Side-chain swaps in an antibody Fv modelled against a DUF4111 domain-containing protein

The target was a DUF4111 domain-containing protein from Pseudomonadota, or possibly one domain of it: MSVKNGRITTLARIWRTVETDTISSKPAAASWSIKQLPQEYILVMHRAKAICIGEEKEYWDDIKALIKPCADFISDKINFKLARINLSENTYKSINMLNE

The starting Fv, numbered sequentially along VH and along VL, was: VH: QVQLVQSGGEVKKPGASVKVSCKASGYNFTDYSISWVRQAPGQGLEWMGWITFKDGDTNYEQKFQGRVTMTTDTSTGTAYMELRSLTSDDTAVYYCARGLGRINVLAPLFDFAVWGQGTTVTVSS VL: DIQLTQSPDSLAVSLGERATINCKSSQSLYGSATKRNSLAWYQQKPGQPPKLLIYWGKILASGVPDRFSGSGSGTDFTLTISSLQAEDVAVYYCQQSYFLPITFGGGTKVDIK

Here is the predicted structure of the unmutated complex.
């Protein structure tokens, strides 16, 4: 399982659902998340989106060191918000996508 | 040489729209993004939004969301910014700007090393 | 949104003297993953677009004279002109790029005393 591509865009989808109670595609959620990311992680998310939609081959070597920090940032945002909301049907669906 | 050349100044009435062009040349523009920044007379700089050349992905500052549309034409290397429902508060010089960094490398995306010459838009009744 | 506050609003400095401009950010601009501060400085002369002087808080842009330097980290940043020249009369802006939207300081006008 590629931690780099699948997890980053999946985390973006969960993040959007938790924040907005809206279900979206992985590419749409990636675009949404860029508005909330520190600049240092925009490249990671943009690369992940491009790979997800087949516009680039999977290649992470030049940004490898940023992948885990980016994923951790998004996970922390998700966990912070989850502590403050009642879970909705959309949120349950997004969380269950991590287990697929 | 690396260059951004903008369309000429315009005078508009309130309620109209304006579309400013920004022609990129002298570099591989499909690897980059364009930001639009405006400056009202005697005022500071205001970032309006950002568009990636290749994908056409946009991020608009909230104040302009719903009134601005940014597009690119990759065949000509031209970026466009359209601002609708103009008021006198939109009177400003409008700049396009390119960051140091390409969209797909570890380099600064929003440190604007290349600027267009500016397009003056005057909105008056 | 990240607010940037520049000080002073204006200053007058004798030729050859040091000019110092401060920029304070409402939140840290330090990227823990990259170890860089997302802070830039621009010079703008009347009728011209801004010119990039400094990025990442302290890195001199290509073609910028070394009398310009940037320092600081986190929330507090300084632009220094070590020996003011006549051509340095301009307005100077700081800019953050840590989070969208990109925001600028209000500017500092530098004049010859």
């Amino acid at each position: 399982m590629s931690v780099k591509n699948g997890r980053i865009t999946t985390l973006a989808r969960i993040w959007r659902t938790v924040e907005t109670d809206t279900i979206s595609s992985k590419p749409a959620a990636a675009s949404w998340s860029i508005k909330q990311l520190p600049q240092e992680y925009i490249l990671v998310m943009h690369r992940a989106k491009a790979i997800c939609i087949g516009e680039e081959k999977e290649y992470w070597d030049d940004i490898k060191a940023l992948i885990k920090p980016c994923a951790d940032f998004i996970s922390d945002k998700i966990n912070f918000k989850l502590a403050r909301i009642n879970l909705s049907e959309n949120t349950y669906k997004s969380i269950n996508m991590l287990n697929e | 040489q690396v260059q951004l050349v903008q369309s000429g100044g315009e005078v508009k009435k309130p309620g109209a729209s304006v579309k400013v062009s920004c022609k990129a040349s002298g570099y591989n523009f499909t690897d980059y993004s364009i930001s639009w920044v405006r400056q009202a007379p005697g005022q500071g700089l205001e970032w309006m939004g950002w568009i990636t050349f290749k994908d056409g992905d946009t991020n608009y500052e909230q104040k302009f969301q719903g009134r601005v549309t940014m597009t690119t034409d990759t065949s000509t290397g031209t970026a466009y910014m359209e601002l609708r429902s103009l008021t006198s508060d939109d009177t400003a010089v409008y700049y396009c700007a390119r960051g140091l960094g390409r969209i797909n490398v570890l380099a600064p995306l929003f440190d604007f090393a290349v600027w267009g010459q500016g397009t003056t838009v005057t909105v008056s009744s | 949104d990240i607010q940037l506050t520049q000080s002073p609003d204006s200053l007058a400095v004798s030729l050859g003297e040091r000019a110092t401009i401060n920029c304070k950010s409402s939140q840290s601009l330090y990227g823990s993953a990259t170890k860089r501060n997302s802070l830039a400085w621009y010079q703008q002369k009347p009728g011209q677009p801004p010119k990039l002087l400094i990025y990442w808080g302290k890195i001199l842009a290509s073609g910028v004279p070394d009398r310009f330097s940037g320092s600081g980290s986190g929330t507090d940043f300084t632009l220094t002109i070590s020996s003011l020249q006549a051509e340095d009369v301009a307005v100077y802006y700081c800019q953050q790029s840590y989070f969208l939207p990109i925001t600028f300081g209000g500017g500092t006008k530098v004049d010859i005393k």

All structures and binding outcomes described here were predicted by computation, and none came from an experiment.

The first mutant carried VL L100F, in CDR-L3, where leucine only grazed target Ile34 and Lys35. It outperformed the starting design in silico and became the running best. Phe100 packed against target Lys35 and Ile42, although VH Leu109 lost its packing on Ile42 and its backbone hydrogen bond to target Gln39. The larger ring probably covered nonpolar surface, including the hydrocarbon stem of the lysine, that leucine could hardly reach.

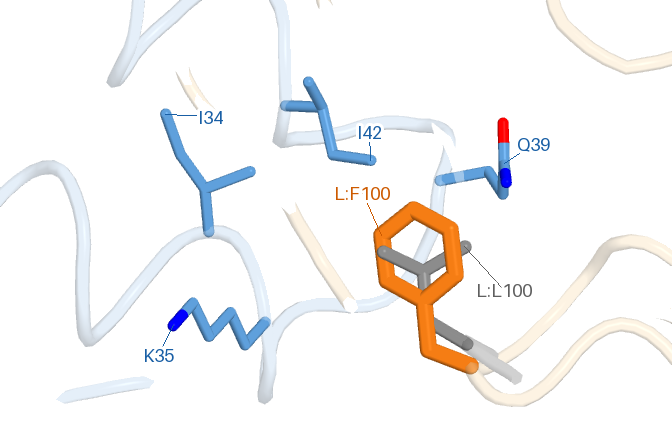
VL L100F is shown with target Ile34, Lys35, Gln39 and Ile42, with the old side chain in gray, the new one in orange and target residues in blue. Here and below, any dashes link polar atoms that lie close in one sampled model; the text goes by what most predictions agree on, which may be fewer bonds.

VL F99V replaced the neighbouring phenylalanine, which lay against target Gln36, Leu37, Pro38 and Phe73. This mutant underperformed the running best in silico and was dropped. Val99 kept only a faint contact with Pro38, suggesting that its short, beta-branched side chain could not reach this loop properly.

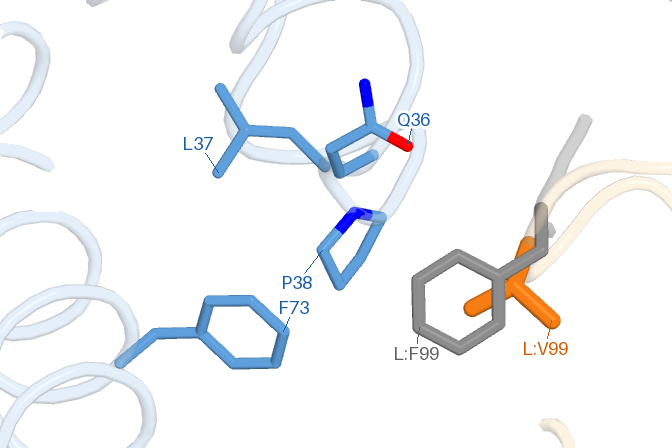
VL F99V is shown with target Gln36, Leu37, Pro38 and Phe73.

VH L109S altered a CDR-H3 leucine that by then only brushed target Gln39 and Ile42. In silico the mutant outperformed the running best and replaced it. Ser109 made little contact, VH Phe110 stopped packing on Gln39, and VH Asp57 gained a hydrogen bond to target Ser31. Removing an underused hydrophobic group may have let the Fv settle differently, but the contacts gave no clear explanation.

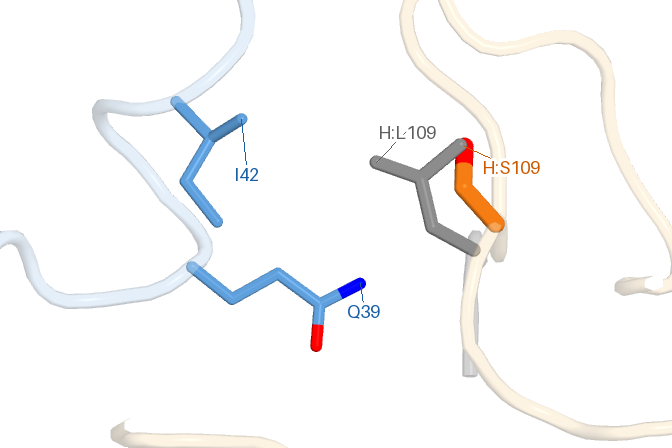
VH L109S is shown with target Gln39 and Ile42.

VH I103M + V105S + L106G changed more of CDR-H3. Ile103 had packed on target His46, Val105 had skimmed target Leu43, and Leu106 had rested on target Leu43 and Leu66. The computed result was about level with the running best, which was retained. Met103 still packed on His46, Ser105 and Gly106 made only marginal contact with Leu43, and VH Asn104 gained a hydrogen bond to target Glu56. Lost leucine packing may have been balanced by gains elsewhere in the loop.

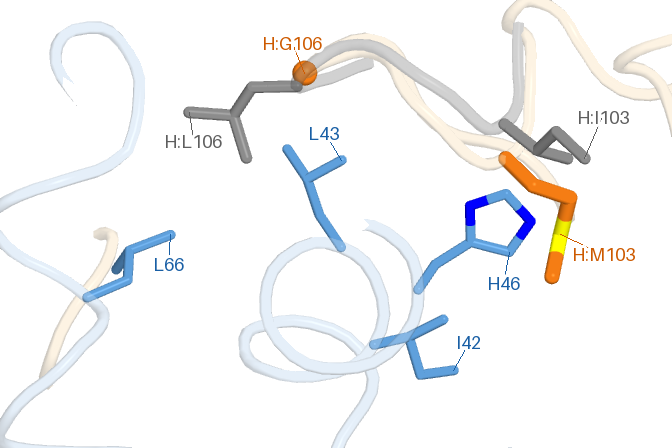
VH I103M and L106G are shown with target Ile42, Leu43, His46 and Leu66.

VH T52Y + L106G paired the same removal of Leu106, which touched target Leu43 and Leu66, with a swap at a CDR-H2 threonine that had no steady contact. The mutant roughly matched the running best in silico and was not kept. Tyr52 both packed against and hydrogen-bonded to target His46, and the VH Thr58 backbone bonded to target Lys35. Gly106 again gave up the leucine's packing, possibly cancelling a benefit from the tyrosine.

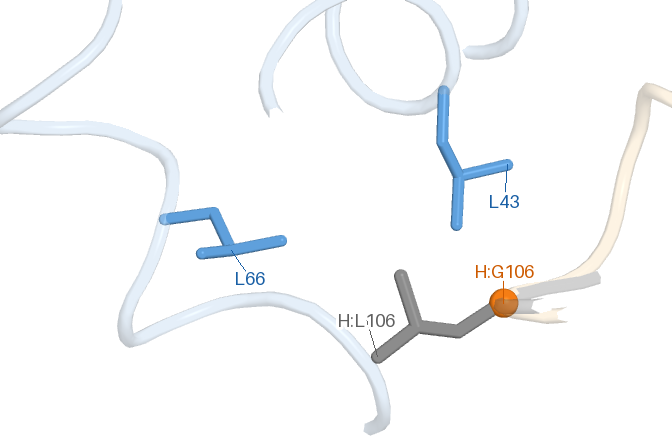
VH L106G is shown with target Leu43 and Leu66.

The next mutant was VH V105I + VL T34H. Val105 lay at the fringe of target Leu43, while Thr34, in CDR-L1, packed on target Glu40 and Leu66 and made a backbone hydrogen bond to Glu40. It underperformed in silico by a wide margin and was discarded. No reliable bound arrangement was predicted, so new contacts could not be assigned. Histidine may have crowded the site beside Glu40, but neither swap was tested alone.

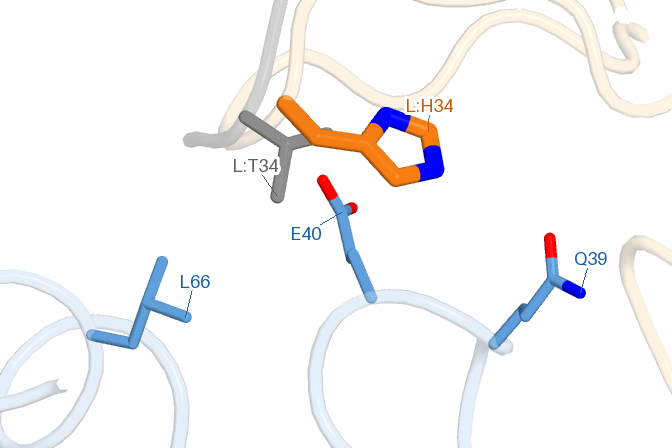
VL T34H is shown with target Gln39, Glu40 and Leu66.

VH T52Y + I103M + V105S recombined earlier swaps, at a threonine without steady contacts, an isoleucine on target His46 and a valine near target Leu43. This combination outperformed the running best in silico, and all three swaps were carried forward. Tyr52, Met103 and VH Asn104 all packed on His46, although Asn104 lost a backbone hydrogen bond to target Arg47. VH Lys54 packed on target Glu55 and formed a salt bridge with Glu56. Enclosing the histidine ring while retaining Leu106 plausibly accounted for the gain, though no single swap could be credited.

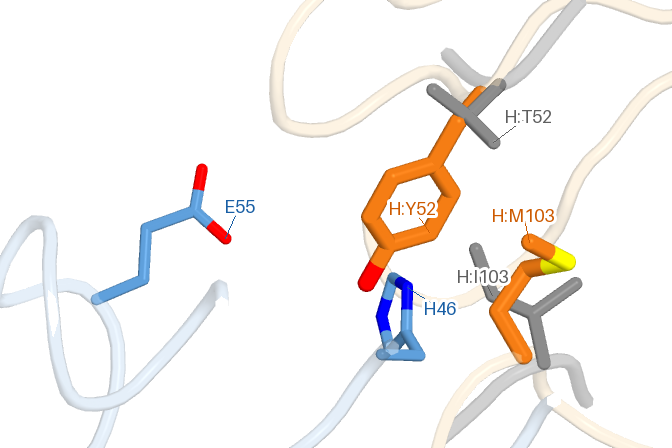
VH I103M and T52Y are shown with target His46 and Glu55.

VH K54D + VL A33W + VL S97H touched three loops. Lys54 had engaged target Glu55 and Glu56, Ala33 had packed on target Tyr41 and Pro69 with its backbone bonded to Glu40, and Ser97 had been in light contact with target Gln39. Heavy underperformance in silico left the running best unchanged. Trp33 added packing on Glu40 and Leu66, and His97 packed on Gln39, but Asp54 lost the salt bridge and placed a negative charge near Glu55. Charge repulsion was a plausible cause, although the larger VL side chains could also have contributed.

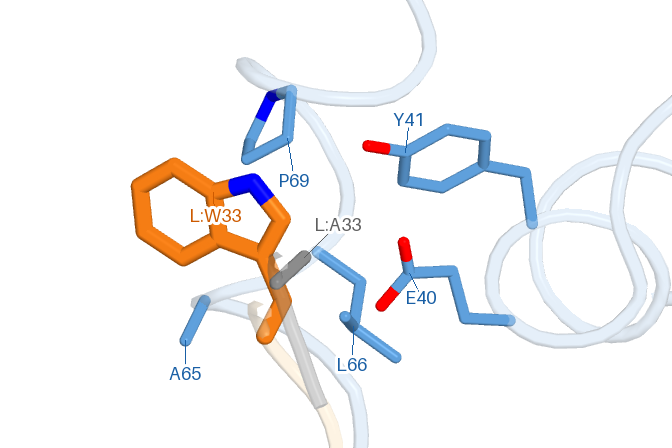
VL A33W is shown with target Glu40, Tyr41, Ala65, Leu66 and Pro69.

In VH S33V + VL F99L, the CDR-H1 serine had no steady target contact, and the phenylalanine lay on target Gln36, Leu37 and Pro38. The pair outperformed the running best in silico and took its place. VH Val33 also stayed clear of the target, VL Leu99 packed only on Pro38, and VH Trp50 gained packing on target Ile34. Unlike valine at VL 99, leucine still reached the proline, which may have been sufficient. The share due to each swap remained unknown.

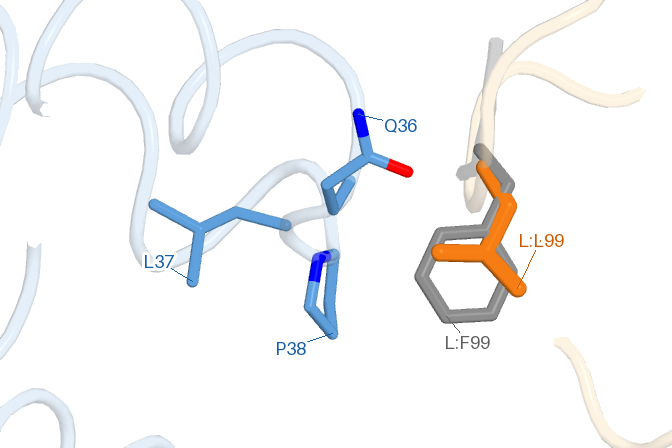
VL F99L is shown with target Gln36, Leu37 and Pro38.

VH N104Q lengthened an asparagine that packed on target His46 and hydrogen-bonded to Arg47. Predicted performance hardly moved, and the asparagine was kept. Gln104 hydrogen-bonded to both residues, including the His46 backbone, and packed on both and on target Glu56, while VH Trp50 lost contact with target Ile34. The added polar contacts may have done little more than replace bonds to water.

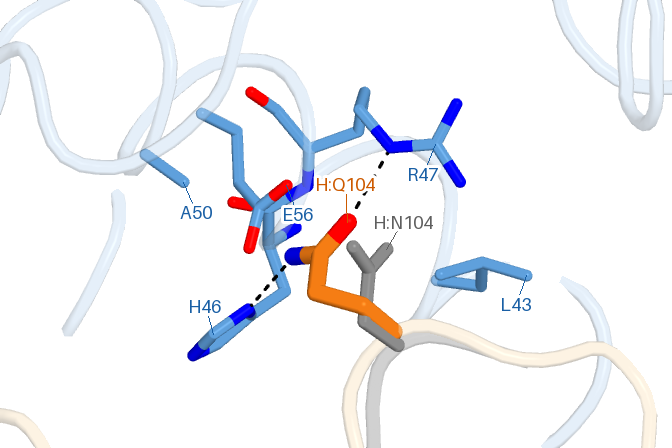
VH N104Q is shown with target Leu43, His46, Arg47, Ala50 and Glu56.

VL F100D put an acid in place of the ring that covered target Lys35 and Ile42. In silico it severely underperformed the running best and was dropped. Asp100 scarcely reached Lys35, the VH Lys54 salt bridge to target Glu56 disappeared, and so did the VL Ser32 backbone bond to target Glu40. VH Asp57 gained a salt bridge with Lys35 and VH Met103 packed on Ile42, evidently without compensating. The site appeared to need nonpolar bulk more than a charge complementary to the lysine.

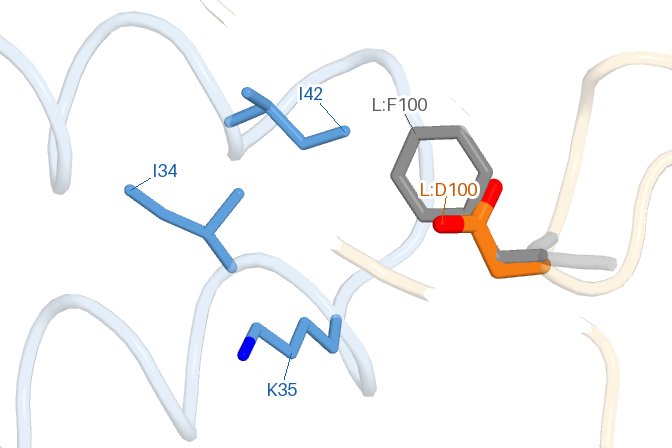
VL F100D is shown with target Ile34, Lys35 and Ile42.

VL Y98N replaced a tyrosine that packed on target Pro38 and shared a backbone-to-backbone hydrogen bond with Gln39. The mutant was on a par with the running best in silico and was not adopted. Asn98 lost the packing but preserved the bond, while VH Asp57 paired with target Lys35 and VH Asp55 no longer lay close to target Glu55. Either the ring mattered little or these electrostatic changes offset its loss.

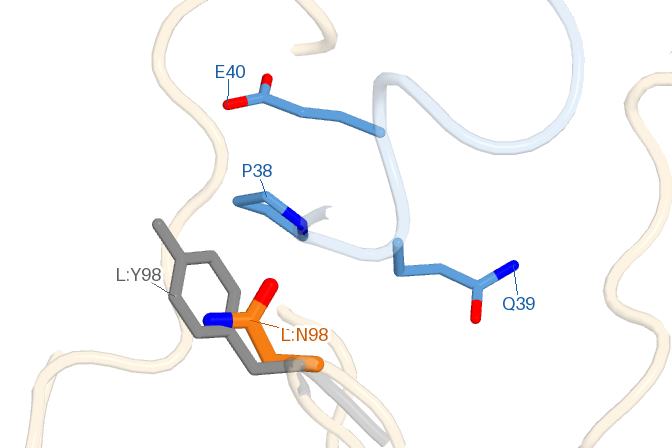
VL Y98N is shown with target Pro38, Gln39 and Glu40.

VL A33L + Y98H + L99I changed the alanine beside target Glu40, Tyr41 and Pro69, together with both residues that packed on target Pro38. It greatly underperformed in silico, so the running best stood. Leu33 added packing on Glu40 and Leu66, His98 retained only the backbone bond to Gln39, and the beta-branched Ile99, like valine earlier, just grazed Pro38. Uncovering the proline at both positions was a likely cost, though the swaps were not separated.

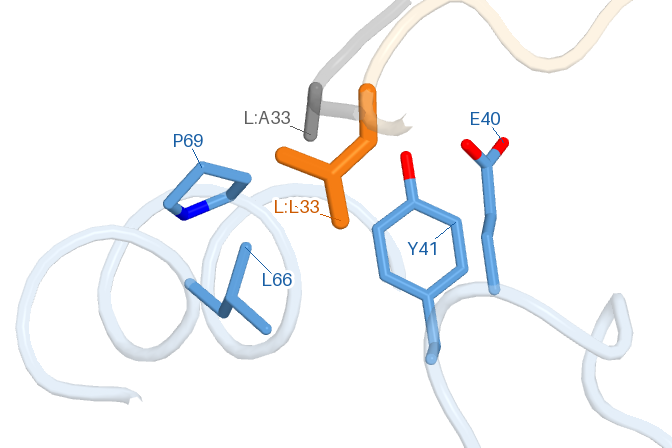
VL A33L is shown with target Glu40, Tyr41, Leu66 and Pro69.

VH M103S + VL F100V shortened the methionine on target His46 and the phenylalanine on target Lys35 and Ile42. This mutant underperformed sharply in silico and was set aside. The modelled complex was too uncertain to give contacts. Shrinking two packing residues at once probably removed too much of the nonpolar interface, consistent with the other substitutions at VL 100.

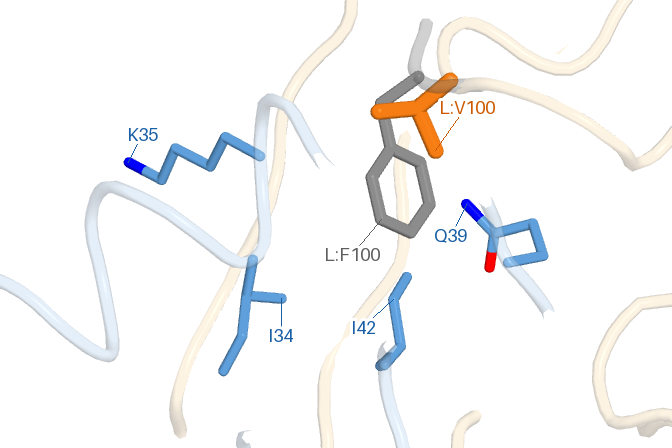
VL F100V is shown with target Ile34, Lys35, Gln39 and Ile42.

VL A33E returned to the alanine that packed on target Tyr41 and Pro69 and bonded through its backbone to Glu40. The in silico outcome was essentially unchanged, and alanine stayed. Glu33 kept those contacts and added packing on Glu40 and Leu66. VH Asp55 packed on target Glu55, and VL Phe100 took over from VH Trp50 on target Ile34. The position thus seemed to tolerate a longer, even acidic, side chain, so size alone there was unlikely to explain the tryptophan and leucine mutants.

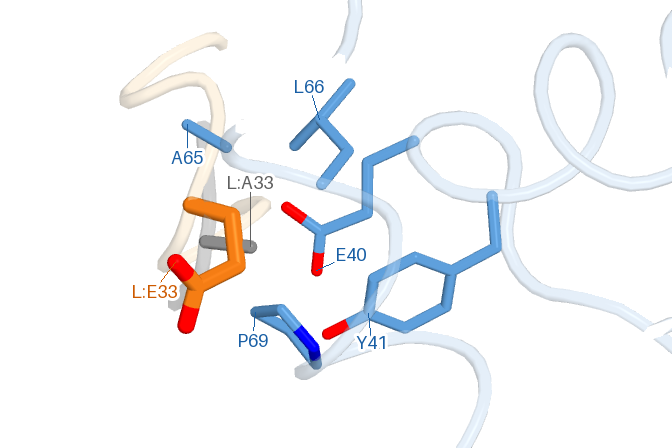
VL A33E is shown with target Glu40, Tyr41, Ala65, Leu66 and Pro69.

The overall best design carried VH S33V + T52Y + I103M + V105S + L109S and VL F99L + L100F. It far outperformed the starting Fv in silico, and its interface was predicted with confidence.

Its sequence was: VH: QVQLVQSGGEVKKPGASVKVSCKASGYNFTDYVISWVRQAPGQGLEWMGWIYFKDGDTNYEQKFQGRVTMTTDTSTGTAYMELRSLTSDDTAVYYCARGLGRMNSLAPSFDFAVWGQGTTVTVSS VL: DIQLTQSPDSLAVSLGERATINCKSSQSLYGSATKRNSLAWYQQKPGQPPKLLIYWGKILASGVPDRFSGSGSGTDFTLTISSLQAEDVAVYYCQQSYLFPITFGGGTKVDIK

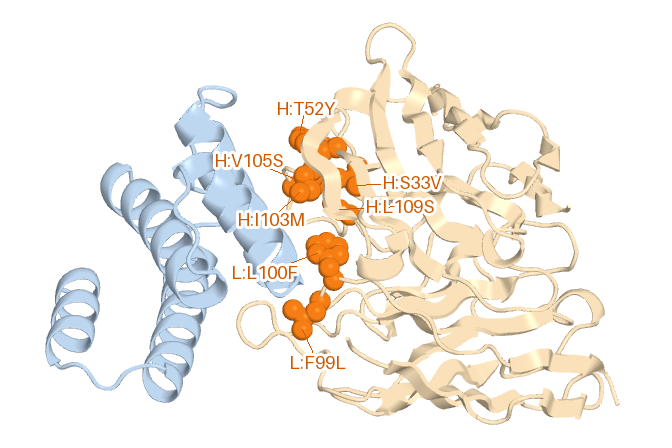
The final complex is shown with the target in pale blue, the Fv in pale orange and side chains that differ from the start as orange spheres.

Overall, the predictions favored an aromatic ring at VL 100 over target Lys35 and Ile42, and a side chain at VL 99, such as leucine, able to reach target Pro38. They favored surrounding target His46 with tyrosine at VH 52, methionine at VH 103 and an amide at VH 104, while keeping VH Leu106 on target Leu43. The best model also paired VH Lys54 with target Glu56 and VH Asp55 and Asp57 with target Lys49, and it held target Gln39 and Glu40 through the backbones of VL 98 and VL 32 to 34. Serine was preferred to leucine at VH 109, whereas the extra contacts from VH Gln104 or VL Glu33 brought no predicted gain. The clearest choices to avoid were aspartate at VL 100 and valine at VL 99. On the weaker evidence of combined swaps, the predictions also argued against an acid at VH 54, histidine at VL 34, isoleucine at VL 99 and shrinking VH 103 and VL 100 together.